Reshaping a nanobody against a Cryptosporidium GSKIP domain-containing protein

The surface this nanobody covers is mostly helical. Near the C-terminus of the target, a GSKIP domain-containing protein from Cryptosporidium, aromatic and aliphatic side chains form a hydrophobic strip with charged residues along its edges. Every structure and binding outcome here comes from computation, not experiment.

Target sequence: MKELVNIVEVLKTDYTDIVKDVKIIQETHNYINLIAYIKRDDCIEKFVLTLDSRGFKILKGKLDNLEGEIYESIESLLQTITPNNWIKYIEDFLRKIVN

Starting nanobody: QVQLVESGGGLVQAGGSLRLSCTASGYTSSIDVMAWYRQAPGKERELVAAILSNGRTLYADSVKGRFTISRDNTKNTVSLQMDSLKPEDTAVYYCNALIFRGPRSGFENFWGQGTQVTVSS

In silico complex, binder last:
Amino acid sequence: MKELVNIVEVLKTDYTDIVKDVKIIQETHNYINLIAYIKRDDCIEKFVLTLDSRGFKILKGKLDNLEGEIYESIESLLQTITPNNWIKYIEDFLRKIVN
Amino acid sequence: QVQLVESGGGLVQAGGSLRLSCTASGYTSSIDVMAWYRQAPGKERELVAAILSNGRTLYADSVKGRFTISRDNTKNTVSLQMDSLKPEDTAVYYCNALIFRGPRSGFENFWGQGTQVTVSS
């Protein structure tokens, strides 16, 4: 429970260039349903997600046809949802620490 | 845990070519960047080339136009084609893999054992 809420907070606060907003829809002992507004290329797109002890699952959004997929980390989720913005984020981060 | 195994080093005359290869095993689906670093005697380890999972590349200025990094994600292999080699390219070359752990933790680094490249004049 506390771990899942912390993960949602990290998604909301640590990736603000990519994740523009996060709203919790429902919170239970075992899972959280949430809406995430995620930048994909130049557009902000809405995703309905569920988060439990296994990770994130996309319930609704442009990629909801990826049935059965569980993303064990925020990083794997964002890499899948928004690969172009993810890799740009990684490149920018790498350039800051290499030089 | 990621393990990296390098190959392809050796002795070559100036102007010659070598191809280095590095194969990753373990939790390889999380690797964001694969790279080659080198360290000459008495010098600090320096970046030579990096390749991101989408194929974008970065090169040190000293090797641009001479070295080409490539990645085969299906085999988790990164290669460095080194052409027009110069004696100053002599170094131990290290394969490196980076996994991003978030903006607070940064990259986790994994290193191979190194392979010697010696370029004779």
């Amino acid at each position: 429970m506390k771990e899942l809420v912390n993960i949602v907070e990290v998604l909301k606060t640590d990736y603000t260039d990519i994740v523009k907003d996060v709203k919790i829809i429902q919170e239970t002992h075992n899972y959280i349903n949430l809406i995430a507004y995620i930048k994909r290329d130049d557009c902000i797109e809405k995703f309905v997600l569920t988060l439990d002890s296994r990770g994130f699952k996309i319930l609704k959004g442009k990629l909801d046809n990826l049935e059965g997929e569980i993303y064990e980390s925020i990083e794997s989720l964002l890499q899948t949802i928004t690969p172009n913005n993810w890799i740009k984020y990684i490149e920018d981060f790498l350039r800051k620490i290499v030089n | 845990q990621v393990q990296l195994v390098e190959s392809g080093g050796g002795l070559v005359q100036a102007g010659g070519s070598l191809r280095l290869s590095c194969t990753a095993s373990g939790y390889t689906s999380s690797i964001d960047v694969m790279a080659w670093y080198r360290q000459a005697p008495g010098k600090e380890r320096e970046l030579v080339a990096a390749i991101l999972s989408n194929g974008r590349t970065l090169y040190a200025d000293s090797v641009k136009g001479r070295f080409t990094i490539s990645r085969d994600n299906t085999k988790n292999t990164v290669s460095l084609q080194m052409d027009s080699l110069k004696p100053e390219d002599t170094a131990v070359y290290y394969c490196n893999a980076l996994i991003f752990r978030g903006p607070r933790s940064g990259f986790e680094n994994f290193w191979g054992q190194g392979t010697q490249v010696t370029v004779s004049s």

Numbering is sequential along each chain, not by an antibody scheme, and all mutations are in the binder. At the start, its CDR3 residues Phe100 and Phe107 lie on the strip, which includes target Trp86, Tyr89, Ile90, Phe93, Leu94 and Ile97. Binder Arg56 and Arg104 form salt bridges with target Glu91 and Asp14, respectively. Each round modifies the best design so far.

Round 1. L52R and N54Y change CDR2, where Leu52 rests against target Ile87 and Glu91, and Asn54 against Ile87. If tested, the pair should come out behind the starting design. The model finds no reliable placement for the variant. Burying a charge beside an isoleucine may be costly, though the bulky tyrosine could also be responsible.

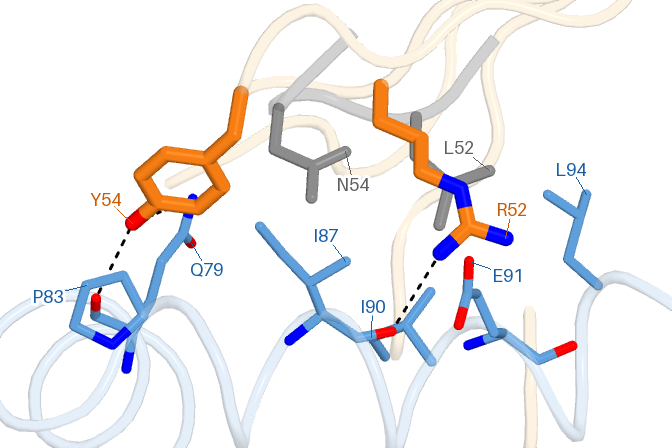
L52R and N54Y near target Ile87, Ile90 and Glu91, with old side chains in gray, new ones in orange and target residues in blue. Throughout, dashed lines are the polar contacts of just the one model drawn; only those that persist from model to model count as bonds in the text.

Round 2. S53R replaces a CDR2 serine that grazes target Ile87, and F107W enlarges the CDR3 ring lying on target Ile90, Phe93, Leu94 and Ile97. Our calculations indicate that the pair disfavors complex formation. No dependable structure emerges. The indole may be too large for its site, or the arginine unwelcome near a hydrophobic surface.

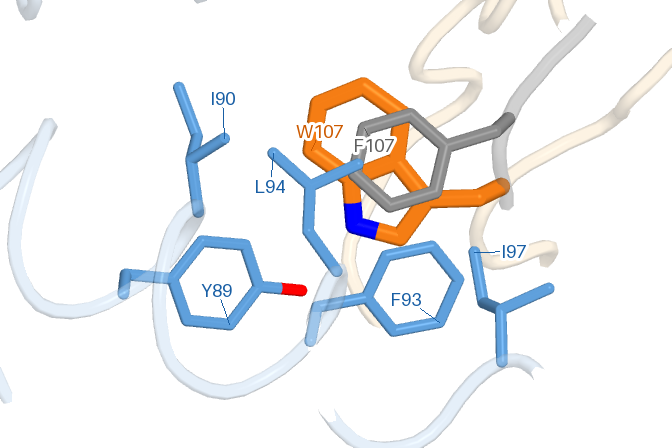
F107W with target Ile90, Phe93, Leu94 and Ile97.

Round 3. L52F puts an aromatic ring in place of the leucine on target Ile87 and Glu91, while L98S removes a CDR3 leucine that only brushes target Leu94. Predicted binding rises, and both mutations are carried forward. Phe52 lies against target Ile90, Glu91 and Leu94, while Ser98 has no steady partner. Framework Leu47 gains target Val98, although binder Val33 and Arg56 lose packing on Leu94 and Glu91, respectively. The ring plausibly covers the strip better, but the serine may contribute too.

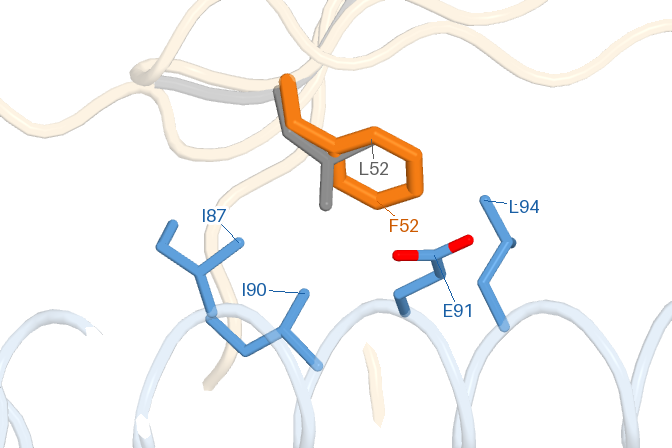
L52F with target Ile87, Ile90, Glu91 and Leu94.

Round 4. A50N and G102S enlarge two small residues: Ala50 in CDR2, just within reach of target Leu94, and Gly102 in CDR3, lightly touching target Tyr15 and Glu75. On the matter of this pair, predicted binding suffers badly. The complex cannot be modelled with confidence. Light contact need not mean spare room, and either position may depend on being small.

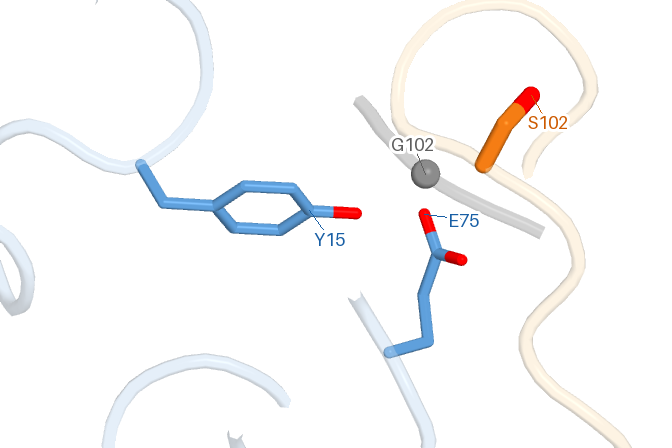
G102S with target Tyr15 and Glu75.

Round 5. G102Y alone places a large ring at the glycine near target Tyr15 and Glu75. According to the structural model, it decreases binding. The nanobody shifts, and Tyr102 meets target Ile7, Glu72 and Ser73. Binder Val33 regains target Leu94, and binder Tyr37 hydrogen-bonds to that residue's backbone and touches Ile97. However, binder Leu47 leaves Val98, and Phe52 leaves Glu91 and Leu94. The tyrosine apparently fits only at the expense of the earlier arrangement.

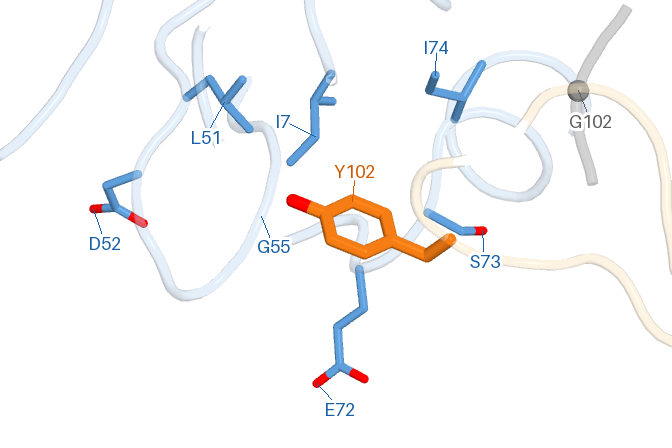
G102Y with target Ile7, Glu72 and Ser73, the old binder laid onto the new pose.

Round 6. D32Y replaces a CDR1 aspartate now only skimming target Gln79, Trp86 and Ile90, and L58W replaces a CDR2 leucine lying on target Leu94 and Arg95. According to the prediction, this variant binds far worse than the best design so far. It has no credible docked position. Crowding by either large ring is a possible cause.

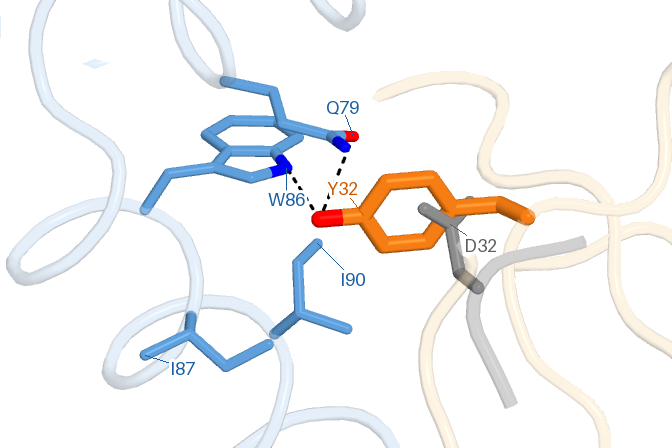
D32Y with target Gln79, Trp86, Ile87 and Ile90.

Round 7. A50V adds two methyl groups to the alanine at the fringe of target Leu94. If tested, it should come out far behind the best design so far. Val50 makes no lasting target contact, and packing is lost between binder Leu47 and target Val98 and between binder Arg104 and target Asp14. As with asparagine earlier, the extra volume may disturb neighboring binder residues.

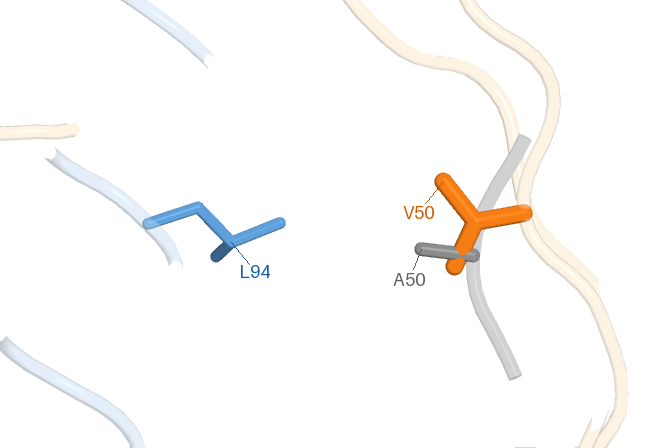
A50V with target Leu94.

Round 8. L58G removes the CDR2 side chain resting on target Leu94 and Arg95. Our calculations indicate that this strongly disfavors complex formation. The model cannot settle on a bound arrangement. Glycine offers no side chain for packing and makes the backbone more flexible, and either effect could explain the loss.

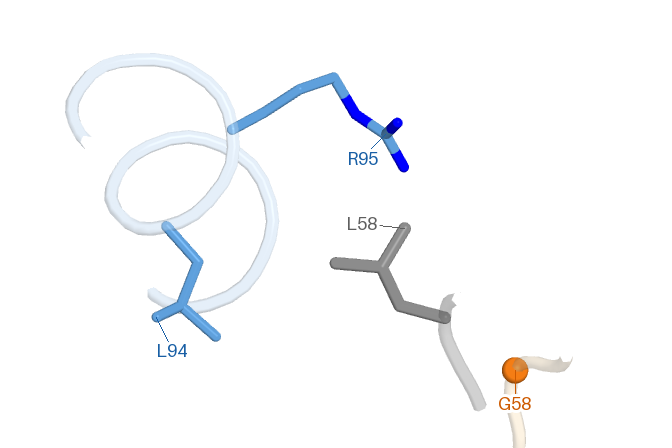
L58G with target Leu94 and Arg95.

Round 9. V33F enlarges a CDR1 valine that scarcely reaches target Ile90 and Leu94, and L58I moves the branch point of the side chain on target Leu94 and Arg95. Binding is predicted to rise, and both mutations are kept. Phe33 now packs against Ile90 and Leu94, while Ile58 lies along Glu91 and Arg95. Binder Arg104 loses its packing on target Asp14 but keeps the salt bridge. Fuller coverage of the strip is a likely reason, although the two mutations cannot be credited separately.

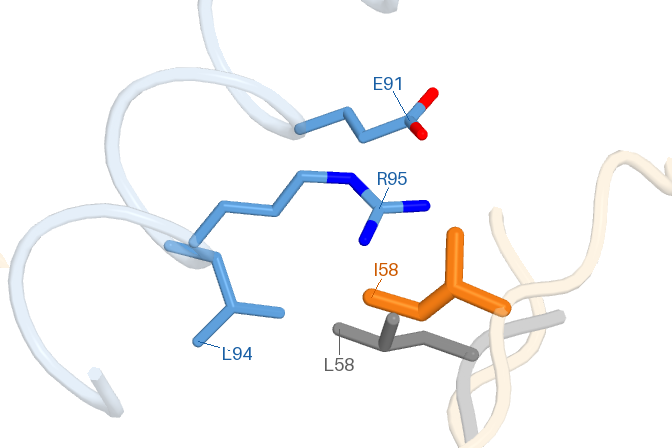
L58I with target Glu91, Leu94 and Arg95.

Round 10. F100L makes an aliphatic residue of the CDR3 ring nestled among target Tyr15, Trp86, Tyr89, Ile90 and Phe93. Here predicted binding suffers heavily. Leu100 keeps these partners except Tyr15, and binder Asp32 gains packing on Ile90. Hydrophobicity alone seems insufficient: this aromatic pocket probably needs the reach and flat face of a ring.

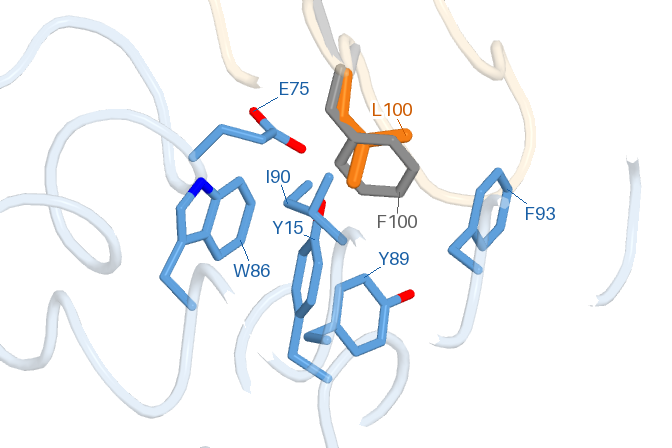
F100L with target Tyr15, Trp86, Tyr89, Ile90 and Phe93.

Round 11. F52R puts a charge in place of the CDR2 ring now on target Ile87, Ile90 and Glu91, while R104S removes the CDR3 salt bridge to target Asp14. According to the structural model, the pair sharply decreases binding. No trustworthy complex results. Arginine at 52 again accompanies a loss, perhaps because of the nearby isoleucines, but the missing salt bridge could matter as much.

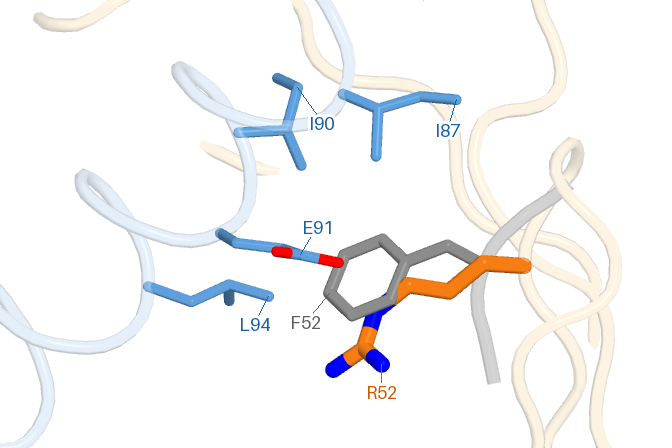
F52R with target Ile87, Ile90, Glu91 and Leu94.

Round 12. P103I and F107W both alter CDR3, where Pro103 sits against target Asp14 and Tyr15, and Phe107 against target Ile90, Phe93, Leu94 and Ile97. According to the prediction, the variant binds far worse than the best design so far. Its placement is uncertain. Both variants containing Trp107 have lost ground, but each carries another mutation, so the tryptophan's share is unknown.

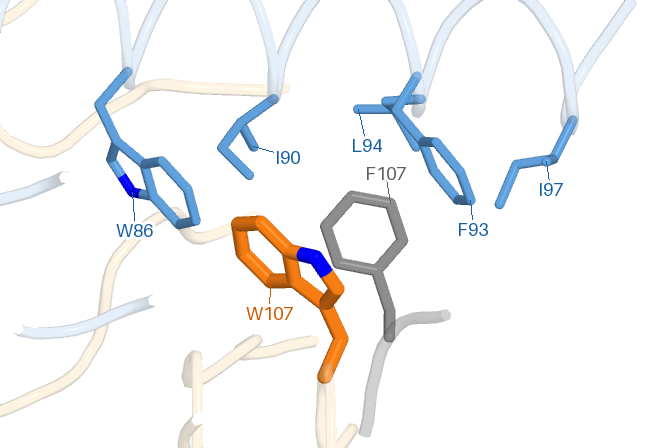
F107W with target Ile90, Phe93, Leu94 and Ile97, the variant laid onto the earlier design's pose.

Round 13. P103I alone replaces the proline against target Asp14 and Tyr15. If tested, it should fall far behind the best design so far. Ile103 keeps both partners and adds target Tyr89, and binder Asp32 gains Ile90, so the contacts do not explain the loss. Proline restricts backbone rotation and may hold CDR3 in a suitable shape.

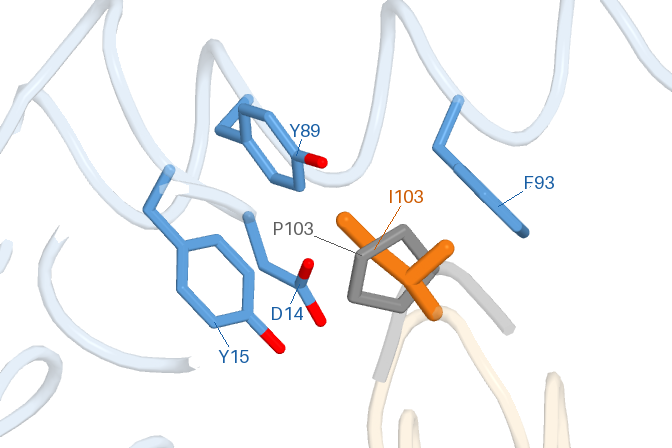
P103I with target Asp14, Tyr15, Tyr89 and Phe93.

Round 14. T57A trims a CDR2 threonine that has no stable contact with the target. Our calculations indicate that it favors complex formation, and it is carried forward. Ala57 makes no steady contact either. Binder Asp32 gains packing on target Ile90, but that also happens in the unfavorable rounds 10 and 13. The contacts leave the gain unexplained, and an indirect effect on CDR2 is possible.

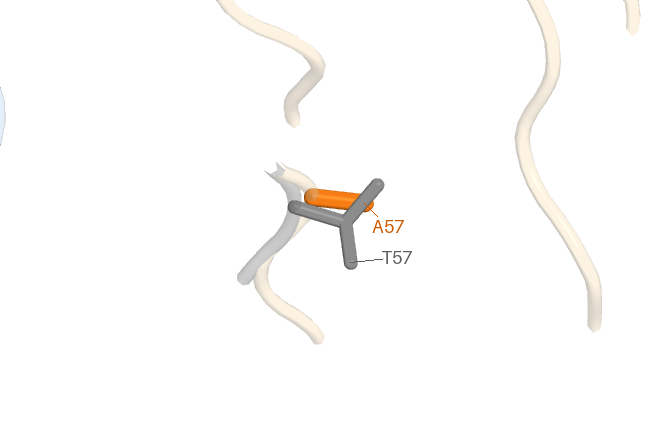
T57A, with no target residue close enough to be drawn.

Round 15. F33V restores the small CDR1 residue in place of the ring on target Ile90 and Leu94. R56S removes a CDR2 arginine that packs and forms a salt bridge with target Glu91, while lying near the like-charged target Arg95. Predicted binding drops steeply, and no convincing complex forms in the model. Any relief of repulsion seems outweighed by losing the ring, the salt bridge or both.

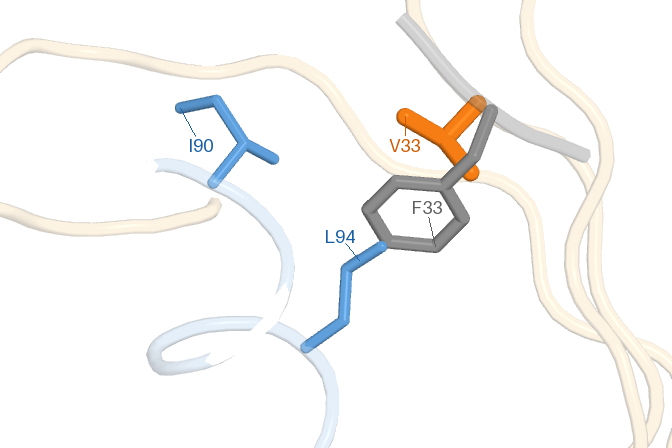
F33V with target Ile90 and Leu94.

Round 16. F52L and I58L restore two original CDR2 leucines, replacing the ring on target Ile87, Ile90 and Glu91 and the isoleucine on target Glu91 and Arg95. With this pair, modelled binding suffers greatly. Leu52 contacts Ile90, Glu91 and Leu94, and Leu58 returns to Leu94 and Arg95. Binder Phe33 loses Ile90 and binder Phe107 loses Leu94, suggesting that these hydrophobic side chains fit as a group, with each shape affecting the others.

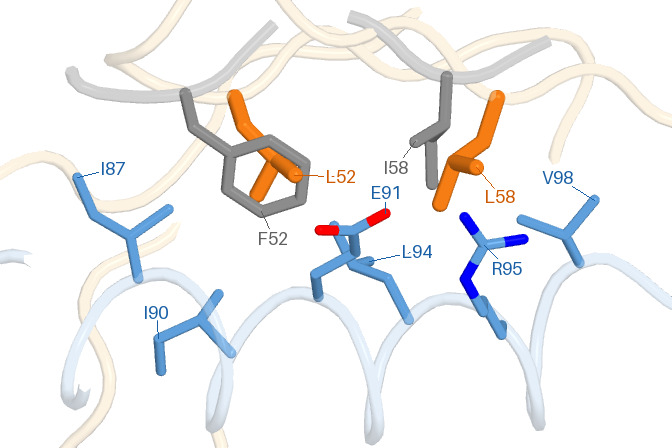
F52L and I58L with target Ile87, Ile90, Glu91, Leu94 and Arg95.

Round 17. F100Q puts a polar amide in place of the CDR3 ring among target Tyr15, Trp86, Tyr89, Ile90 and Phe93. According to the structural model, it greatly decreases binding. The variant has no well-defined bound position. Like leucine, glutamine lacks a ring, and it would probably also pay a price for shedding water in this pocket.

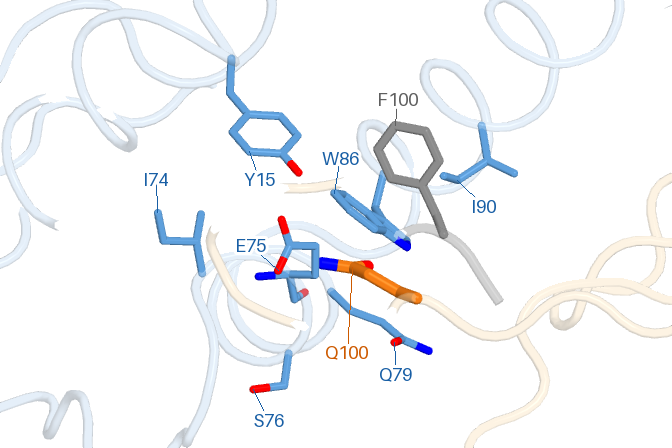
F100Q with target Tyr15, Trp86 and Ile90, the variant laid onto the earlier design's pose.

Round 18. I58Y enlarges the CDR2 residue on target Glu91 and Arg95, and F100L again removes the ring from the pocket around target Trp86 and Tyr89. According to the prediction, this variant binds far worse than the best design so far. It cannot be placed reliably. F100L is already very costly alone, so we learn only that Tyr58 does not rescue it.

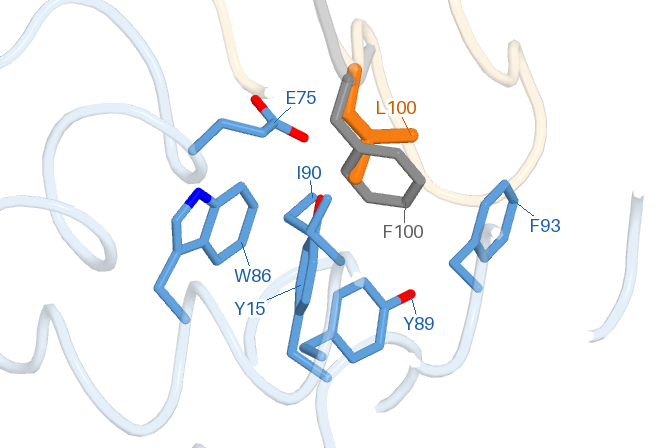
F100L with target Tyr15, Trp86, Tyr89, Ile90 and Phe93.

The best design overall is that of round 14, carrying V33F, L52F, T57A, L58I and L98S. It is predicted to bind far better than the starting nanobody, with moderate confidence in the modelled interface.

Final nanobody: QVQLVESGGGLVQAGGSLRLSCTASGYTSSIDFMAWYRQAPGKERELVAAIFSNGRAIYADSVKGRFTISRDNTKNTVSLQMDSLKPEDTAVYYCNASIFRGPRSGFENFWGQGTQVTVSS

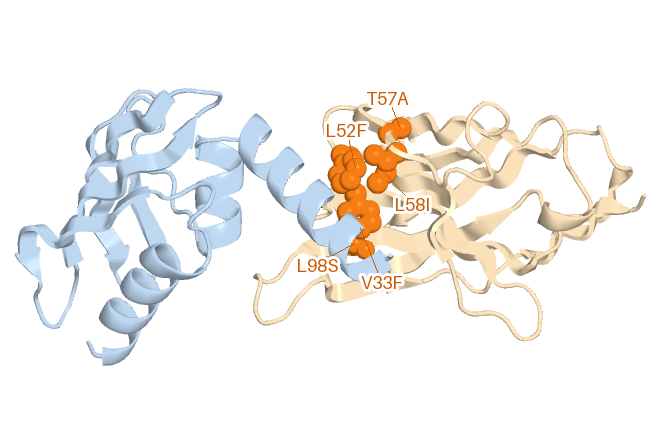
The whole final complex, with the target in pale blue, the binder in pale orange and side chains that differ from the start as orange spheres.

What does this target want from a binder? The predictions favor phenylalanines over its hydrophobic strip. The clearest case is binder Phe100, in the pocket of target Tyr15, Trp86, Tyr89, Ile90 and Phe93. Binder Phe33, Phe52 and Phe107 also converge on Ile90 and together cover Ile87, Phe93, Leu94 and Ile97, though none is varied alone.

At the edges, the favored design has a medium aliphatic side chain, Ile58, along target Glu91 and Arg95, and framework Leu47 on target Val98. It retains binder Asp32 hydrogen-bonded to target Trp86, Asn54 against target Ile87, and Arg56 and Arg104 paired with target Glu91 and Asp14. Within the binder, the predictions favor small residues at 50 and 102, proline at 103 and alanine over threonine at 57.

They disfavor losing the ring at 100, the proline at 103 or the side chain at 58, and putting valine at 50 or tyrosine at 102. Arginine at 52, tryptophan at 107, large rings at 58 and removal of either salt bridge also call for caution, although that evidence comes only from paired mutations.